Minibinder variants against an alkyl hydroperoxide reductase subunit C family protein

The target is the alkyl hydroperoxide reductase subunit C/thiol specific antioxidant domain-containing protein from Hyphomicrobiales.

Target sequence: MVLQMDSPAPPIQLENWLRGEPLTNFQPAKLYVVEFGQLGAEVTAMPHLMQLQEKYKDSGLEVVGIAADEDAPTAVEARTKLDAWLTEKCSHLNYRIAFDYTAEMYKLWRGPSFCVGVPTSFVVDRDGCIAFIGHPSQLGEVLPKVLNGSWPTSNKAKAADQERIATSEPLARGQALKKPIDDRFWAAVKLEDWKTALWAIEEASAVLPSWMVPRESSLQ

Starting binder: SEEERERRRKLLLKLYIAVDIVAERIKKIRRESSDKEEAERLINKILEQLQKRIARVREKAIS

Predicted starting complex, target first:
């Protein structure tokens, strides 16, 4: 099932909380921003999110930052790097930060929404349903409208979400086709199964035409 | 032999990287082309060359 505007929010499945109190479930009457970002690289969304957290804390806003796509060889190394980065760069951070080591949040949130990159923000409204999926730069417009009730009934908002899906689904499908091929290639190389490794290369080559026909070329 | 295993590993890794390079090249051609028919002809030629390279590796490394 596609995760979209008006979908129930998936559960939180996070074991590695770096900052703030762990969050295990969404509370009634609270508004959440769940933001996936690459914290170990240059990130421009955090100052904006800190401002939004402060501005709307009395309206029930809770921001949850999730480190995603971190390129480190082990969870311990990734955590150490992220913790050091947060200490150095974000000493006045006012919202929760977690690390999606097990990729459970990817499976529950990013995959079903056709999220192919970061940063991506999900707004979970007070009824536990998703009100918005998109770039955090849009949150300044979205949040006040969600709070006053005009966003969930907006035909413009619903149409924008459908356009997001149409744009992102072909790219996500291509990546989903490639992932098991990549896994088979590396497993075969590890086992020195050269015939299987070559077959994986042939499979990867065969999906190139379909994977590389993005809907975005028609939407530019 | 270990030397032969390492040669095969390196050859297959290079070929796998080549698939990724072709993927990026195709993506760029489709993104930047004003003539979709010519773009698809070029893409088909690139894919044909990649298939020939894969076939040569299959002959030399596996058979």
């Amino acid at each position: 099932m596609v995760l979209q505007m008006d979908s129930p929010a998936p559960p939180i499945q996070l074991e590695n909380w770096l900052r703030g109190e762990p969050l295990t479930n969404f509370q009634p009457a609270k508004l959440y921003v769940v933001e996936f970002g690459q914290l170990g690289a240059e990130v421009t969304a955090m100052p904006h999110l800190m401002q939004l957290q402060e501005k709307y804390k009395d309206s029930g806003l809770e921001v949850v930052g999730i480190a995603a796509d971190e390129d480190a060889p082990t969870a311990v190394e990734a955590r150490t790097k992220l913790d050091a980065w947060l200490t150095e760069k974000c000493s006045h951070l006012n919202y929760r930060i977690a690390f999606d080591y097990t990729a459970e949040m990817y499976k529950l949130w990013r995959g079903p929404s056709f999220c192919v990159g970061v940063p991506t923000s999900f707004v979970v409204d007070r009824d536990g349903c998703i009100a918005f999926i998109g770039h955090p730069s849009q949150l300044g417009e979205v949040l006040p409208k969600v709070l006053n009730g005009s966003w969930p009934t907006s035909n413009k908002a619903k149409a924008a979400d459908q356009e997001r899906i149409a744009t992102s689904e072909p790219l996500a499908r291509g990546q989903a086709l490639k992932k098991p091929i990549d896994d088979r290639f590396w497993a075969a190389v590890k086992l020195e199964d050269w015939k299987t490794a070559l077959w994986a290369i042939e499979e990867a080559s065969a999906v190139l035409p379909s994977w590389m026909v993005p809907r975005e070329s028609s939407l530019q | 032999s270990e030397e032969e295993r390492e040669r095969r590993r390196k050859l297959l890794l290079k070929l796998y990287i080549a698939v990724d390079i072709v993927a990026e090249r195709i993506k760029k051609i489709r993104r930047e082309s004003s003539d979709k028919e010519e773009a698809e002809r070029l893409i088909n030629k690139i894919l044909e060359q990649l298939q020939k390279r894969i076939a040569r590796v299959r002959e030399k490394a596996i058979s």

Every structure and outcome here comes from a computational prediction, and none has been measured.

1. Arg8Leu + Ile62Tyr comes out about level in the prediction with the starting binder, which remains the parent. In the binder's first helix, Leu8 rests on target Trp194 as the arginine does. In the second, Tyr62 keeps target Lys195 but loses Leu198, and binder Leu47 leaves target Pro209. Together, a greasier position 8 and a bulkier position 62 offer no clear gain.

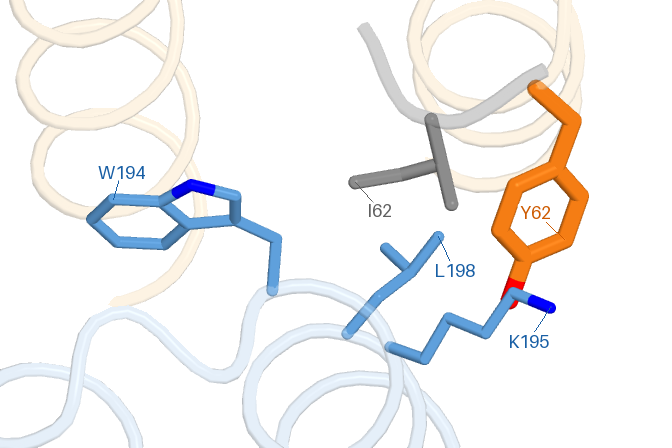
Ile62Tyr beside target Trp194, Lys195 and Leu198, with the old side chain gray, the new one orange and target residues blue. Here and below, any dashes link polar atoms that lie close in one sampled model; a bond that most other predictions lack is treated as absent in the text.

2. Arg5Glu + Ile54Leu falls far behind the parent. Binder Arg5 normally forms a salt bridge with target Glu192, and Ile54 lies against target Ile201 and Glu202. The variant cannot be placed reliably, so its contacts are unknown. An acid facing Glu192 is a plausible problem, but the changed branching at 54 could also contribute.

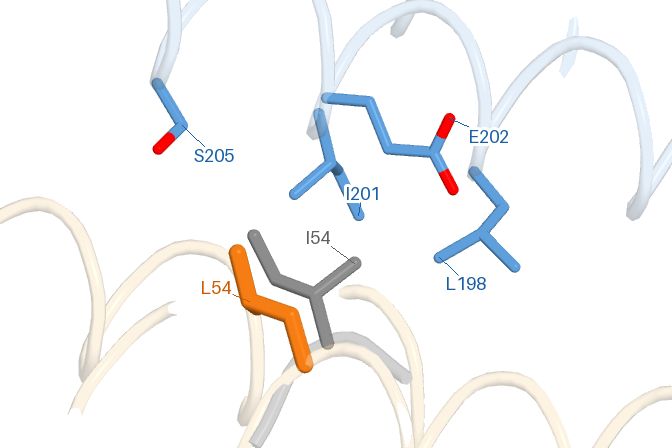
Ile54Leu overlaid on the parent's pose, near target Leu198, Ile201, Glu202 and Ser205.

3. With Leu12Tyr + Val19Ile, the design lands far behind and has no dependable docked arrangement. In the parent, binder Leu12 sits among target Trp194, Leu198 and Ile201, while Val19 meets target Ala204. Both mutations add bulk, which may crowd these hydrophobic sites and hold the helices apart.

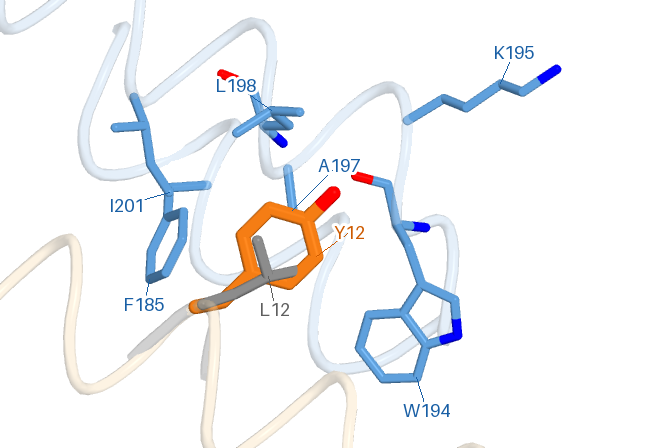
Leu12Tyr on the parent's pose, among target Phe185, Trp194, Leu198 and Ile201.

4. Ile26Glu + Leu47Trp roughly ties with the parent and is not kept. Binder position 26 trades nonpolar contact with target Leu208 and Met212 for a hydrogen bond to Ser210. Binder Trp47 retains target Leu208 and Pro209 and reaches Ser205, which loses its hydrogen bond to binder Gln51. The gains and losses may simply cancel.

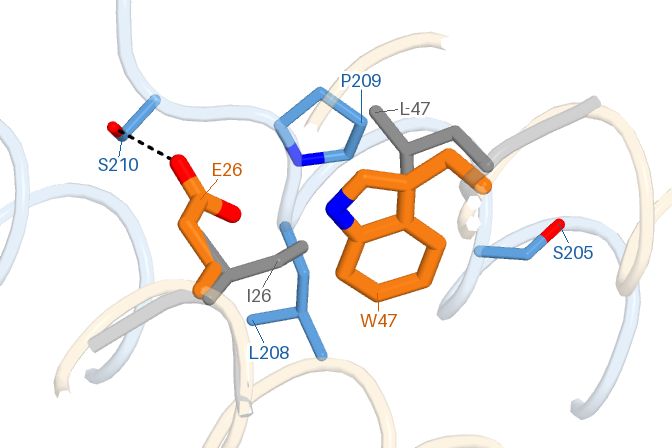
Leu47Trp and Ile26Glu near target Ser205, Leu208, Pro209 and Ser210, with the parent overlaid on the new pose.

5. Arg8Lys comes out ahead in the prediction and becomes the parent. Either side chain lies against target Trp194, and both offer a positive charge on an aliphatic stem that suits an aromatic ring. The contacts do not explain the preference for lysine.

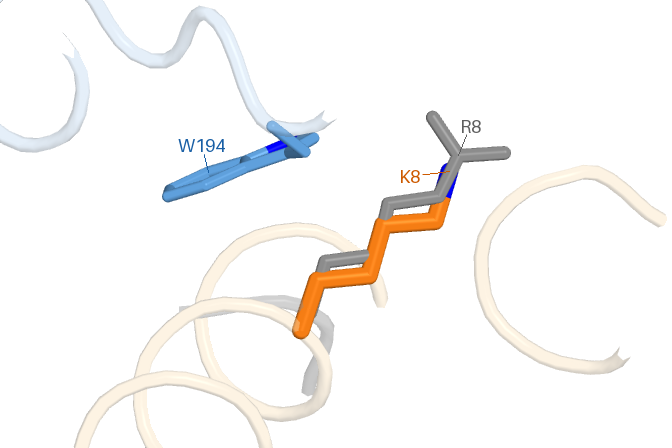
Arg8Lys next to target Trp194.

6. The prediction puts Arg5Met + Val19Asp far behind, without settling on a binding mode. Methionine cannot make binder Arg5's salt bridge to target Glu192, and aspartate brings a charge to where Val19 touches target Ala204 and Leu208. Losing an ion pair and burying a carboxylate could each be costly, and this design does not separate them.

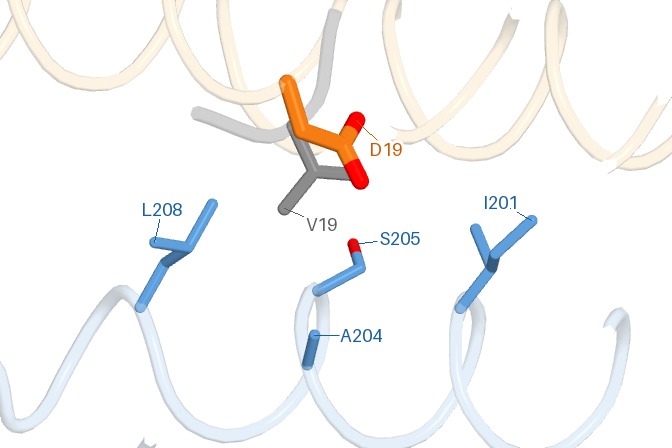
Val19Asp on the parent's pose, facing target Ile201, Ala204, Ser205 and Leu208.

7. Leu13Ile + Lys27Leu moves ahead, and both mutations carry forward. Binder Ile13 keeps target Phe185 and Trp186 and adds Val189. At binder position 27, lysine touches only target Met212, whereas leucine also reaches Pro170 and Leu171. Binder Tyr16 gains a hydrogen bond to the backbone of target Asp182. Fuller coverage of two nonpolar patches probably helps, though neither mutation can be credited alone.

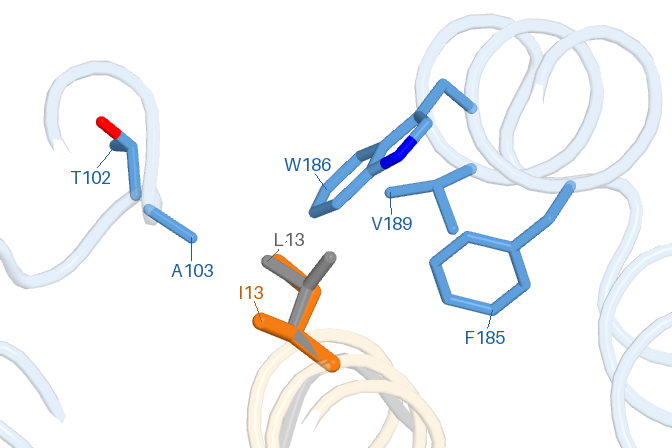
Leu13Ile by target Phe185, Trp186 and Val189, with the parent overlaid on the new pose.

8. Val19Leu + Arg58Ile finishes far behind the new parent, and its placement on the target is uncertain. Leucine needs more room than binder Val19 against target Ala204 and Leu208. Binder Arg58 both leans on target Leu198 and pairs with Glu202, and isoleucine cannot supply that charge. Each replacement of Val19 has fared badly, but always alongside another mutation, so a need for valine is only an inference.

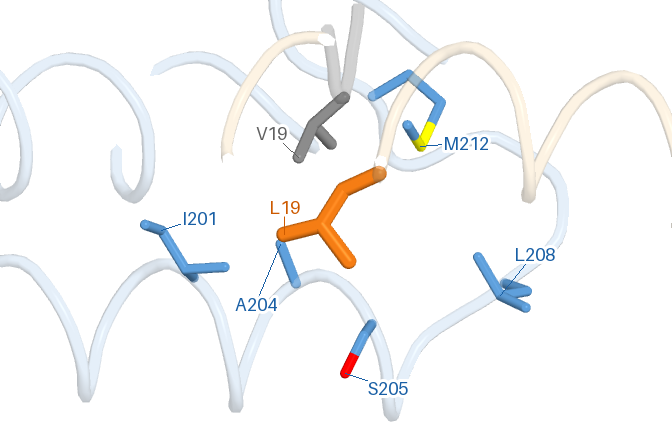
Val19Leu with target Ile201, Ala204, Ser205, Leu208 and Met212.

9. Arg7His + Leu27Tyr leaves the prediction essentially unchanged, so the parent stays. At binder position 7, histidine gives up target Thr74 and the salt bridge to Glu77, but keeps Pro73 and makes a backbone-to-backbone hydrogen bond with it. Binder Tyr27 loses target Met212, spreads over Thr167, Pro170, Leu171, Val213 and Pro214, and hydrogen bonds to the Thr167 backbone. Binder Lys10, Lys14 and Ile21 also gain contacts, while Leu47 loses target Leu208. The added contacts may only offset the lost ones.

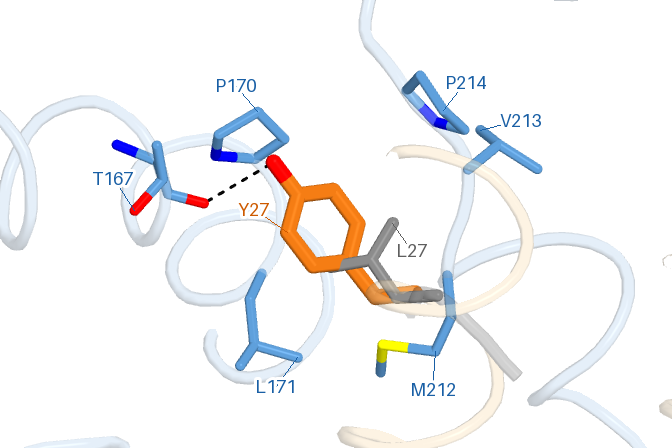
Leu27Tyr among target Thr167, Pro170, Leu171, Met212, Val213 and Pro214.

10. Arg7Leu + Leu27Asp comes out behind. Binder Leu7 holds only target Pro73, without Thr74 or the Glu77 salt bridge, and Asp27 holds only target Met212, without Pro170 or Leu171. The previous design loses the same salt bridge, but here a short, charged residue at 27 seems a poor match for the nonpolar patch and unable to compensate.

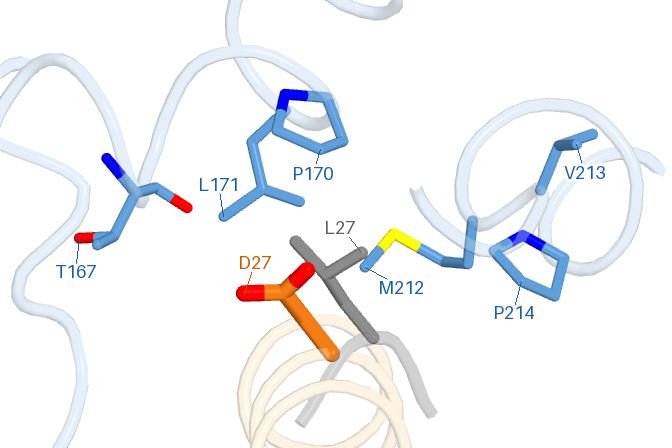
Leu27Asp near target Pro170, Leu171 and Met212.

11. Leu12Asn on its own drops the design far behind, leaving no trustworthy model of the complex. In the parent, binder Leu12 nestles among target Phe185, Trp194, Leu198 and Ile201. Asparagine is similar in size, but its amide would shed water and find few hydrogen bond partners there. This single mutation points to position 12 as a hydrophobic anchor.

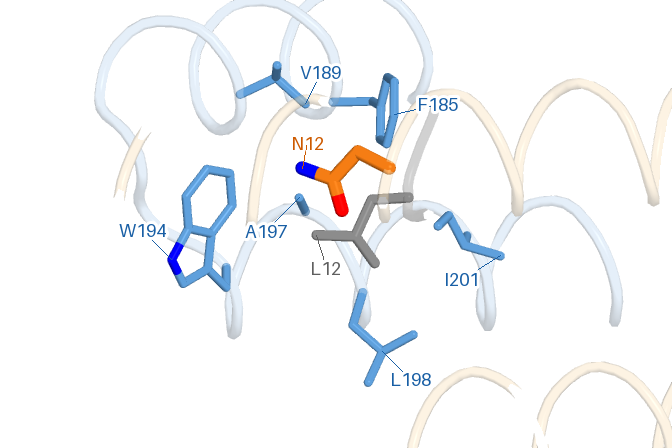
Leu12Asn on the parent's pose, surrounded by target Phe185, Trp194, Leu198 and Ile201.

12. For Glu6Tyr + Asp20Thr, the result is far behind the parent, with no reliable docking. Binder Glu6 ordinarily touches target Thr74 and Tyr101 and hydrogen bonds to the Ala75 backbone. Binder Asp20 hydrogen bonds to target Tyr106 and forms a salt bridge with Lys178. Removing both carboxylates probably disrupts these polar attachments, though the share due to each is unknown.

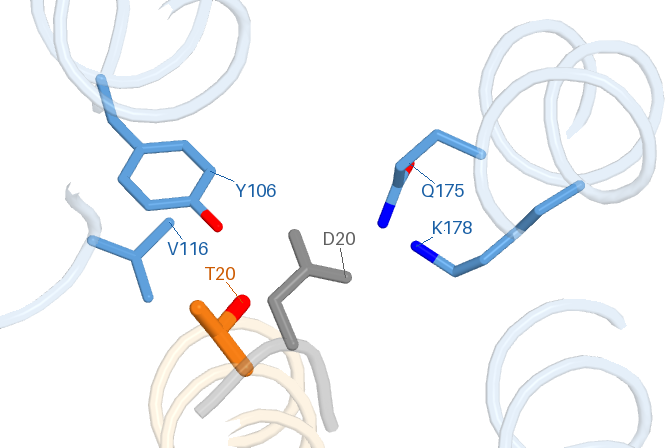
Asp20Thr on the parent's pose, with target Tyr106, Val116, Gln175 and Lys178.

13. Val22Met + Ile62Leu comes out ahead and takes over as the parent. Binder position 22 shifts from target Leu208 to Pro209, and Leu62 adds target Trp194 to Lys195 and Leu198. Leu208 now meets binder Ala23 and loses binder Leu47. Binder Glu6 gains a hydrogen bond to target Tyr101, and Arg5 settles against its target partner Glu192. Both mutations preserve hydrophobicity, so their joint benefit may come from a better fit of shapes.

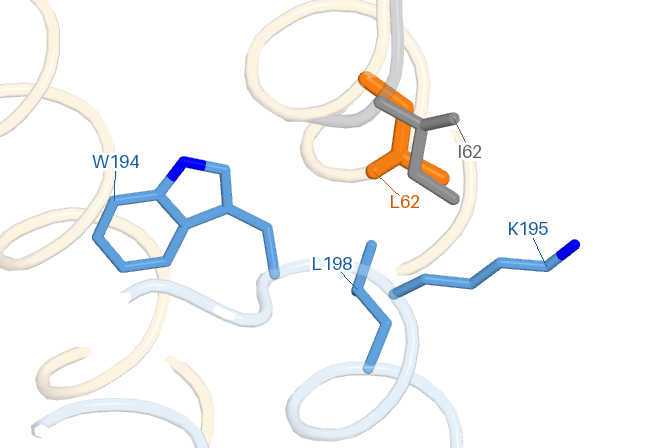
Ile62Leu against target Trp194, Lys195 and Leu198.

14. Glu6Met puts the design behind in the prediction. The binder's glutamate lies against target Thr74 and Tyr101 and hydrogen bonds to Tyr101 and the Ala75 backbone, whereas methionine only grazes Tyr101. The two have similar reach, which suggests that the carboxylate is what suits these partners.

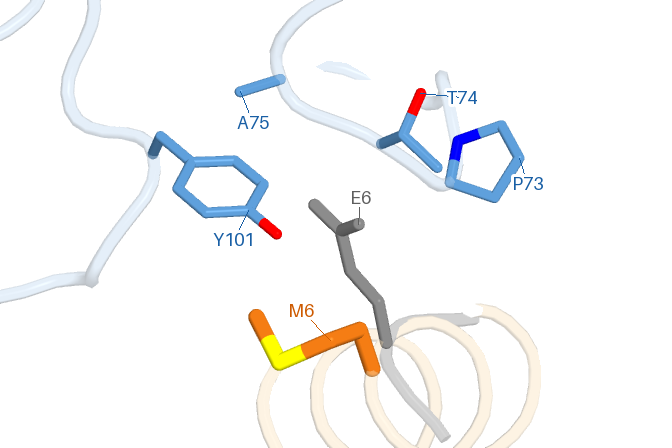
Glu6Met beside target Pro73, Thr74, Ala75 and Tyr101.

15. Arg30Met ends up behind the parent. Binder Arg30 hydrogen bonds to the backbone of target Pro209 and Met212 and touches Pro214, while methionine merely rests on Met212. Elsewhere, binder Asp20 gains target Val116 but loses its hydrogen bond to Gln175, Glu6 loses its bond to target Tyr101, and Val19 leaves target Ser205. The likely cost is the lack of a donor for the target's backbone carbonyls.

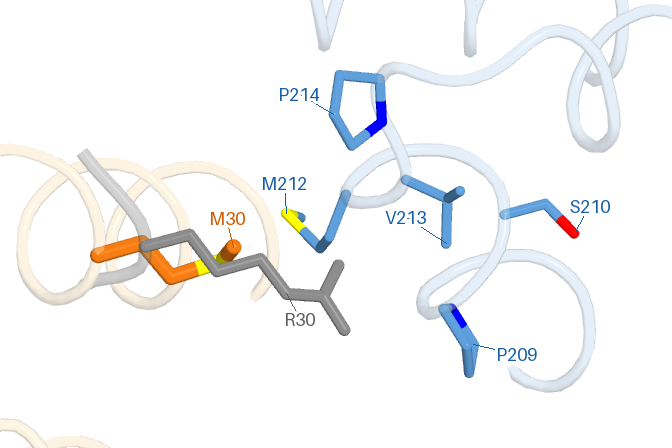
Arg30Met alongside target Pro209, Met212 and Pro214.

The best overall is design 13, which comes out far ahead of the start in the prediction and carries Arg8Lys + Leu13Ile + Val22Met + Lys27Leu + Ile62Leu.

Final binder: SEEERERKRKLLIKLYIAVDIMAERILKIRRESSDKEEAERLINKILEQLQKRIARVREKALS

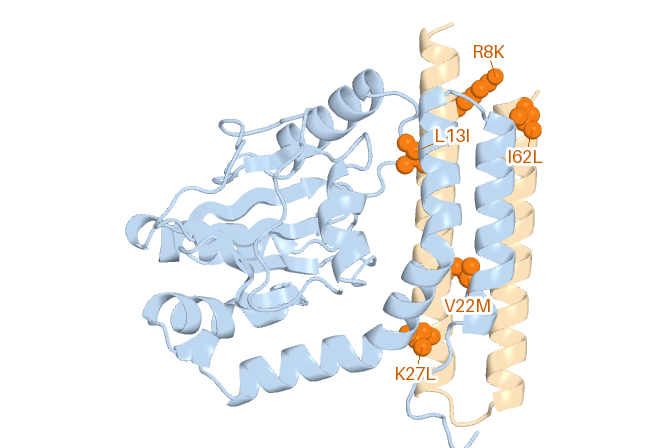
The final complex, with the target pale blue, the binder pale orange and side chains that differ from the start as orange spheres.

Against this target, the predictions favor a closely fitted hydrophobic face. Binder Leu12 fills the patch formed by target Phe185, Trp194, Leu198 and Ile201, and compact Val19 sits against target Ala204. The favored Ile13, Met22, Leu27 and Leu62 extend that face, although their support comes from paired mutations. Lysine is preferred to arginine at binder position 8, beside target Trp194.

Around this face, the predictions favor specific polar partners. Single mutations support binder Glu6 for target Ala75 and Tyr101, and binder Arg30 for the target backbone at Pro209 and Met212. The best design also keeps Tyr16 bonded to target Asp182, and salt bridges from binder Arg5, Arg7, Asp20 and Arg58 to target Glu192, Glu77, Lys178 and Glu202, respectively, though none is tested alone.

For predicted binding, the clearest things to avoid are a polar residue at binder position 12 and the loss of hydrogen bonding groups at 6 or 30. With less certainty, the paired mutations also argue against extra bulk at 12 or 19, an acid at 19 or 27, and removing the charges at 5, 20 or 58.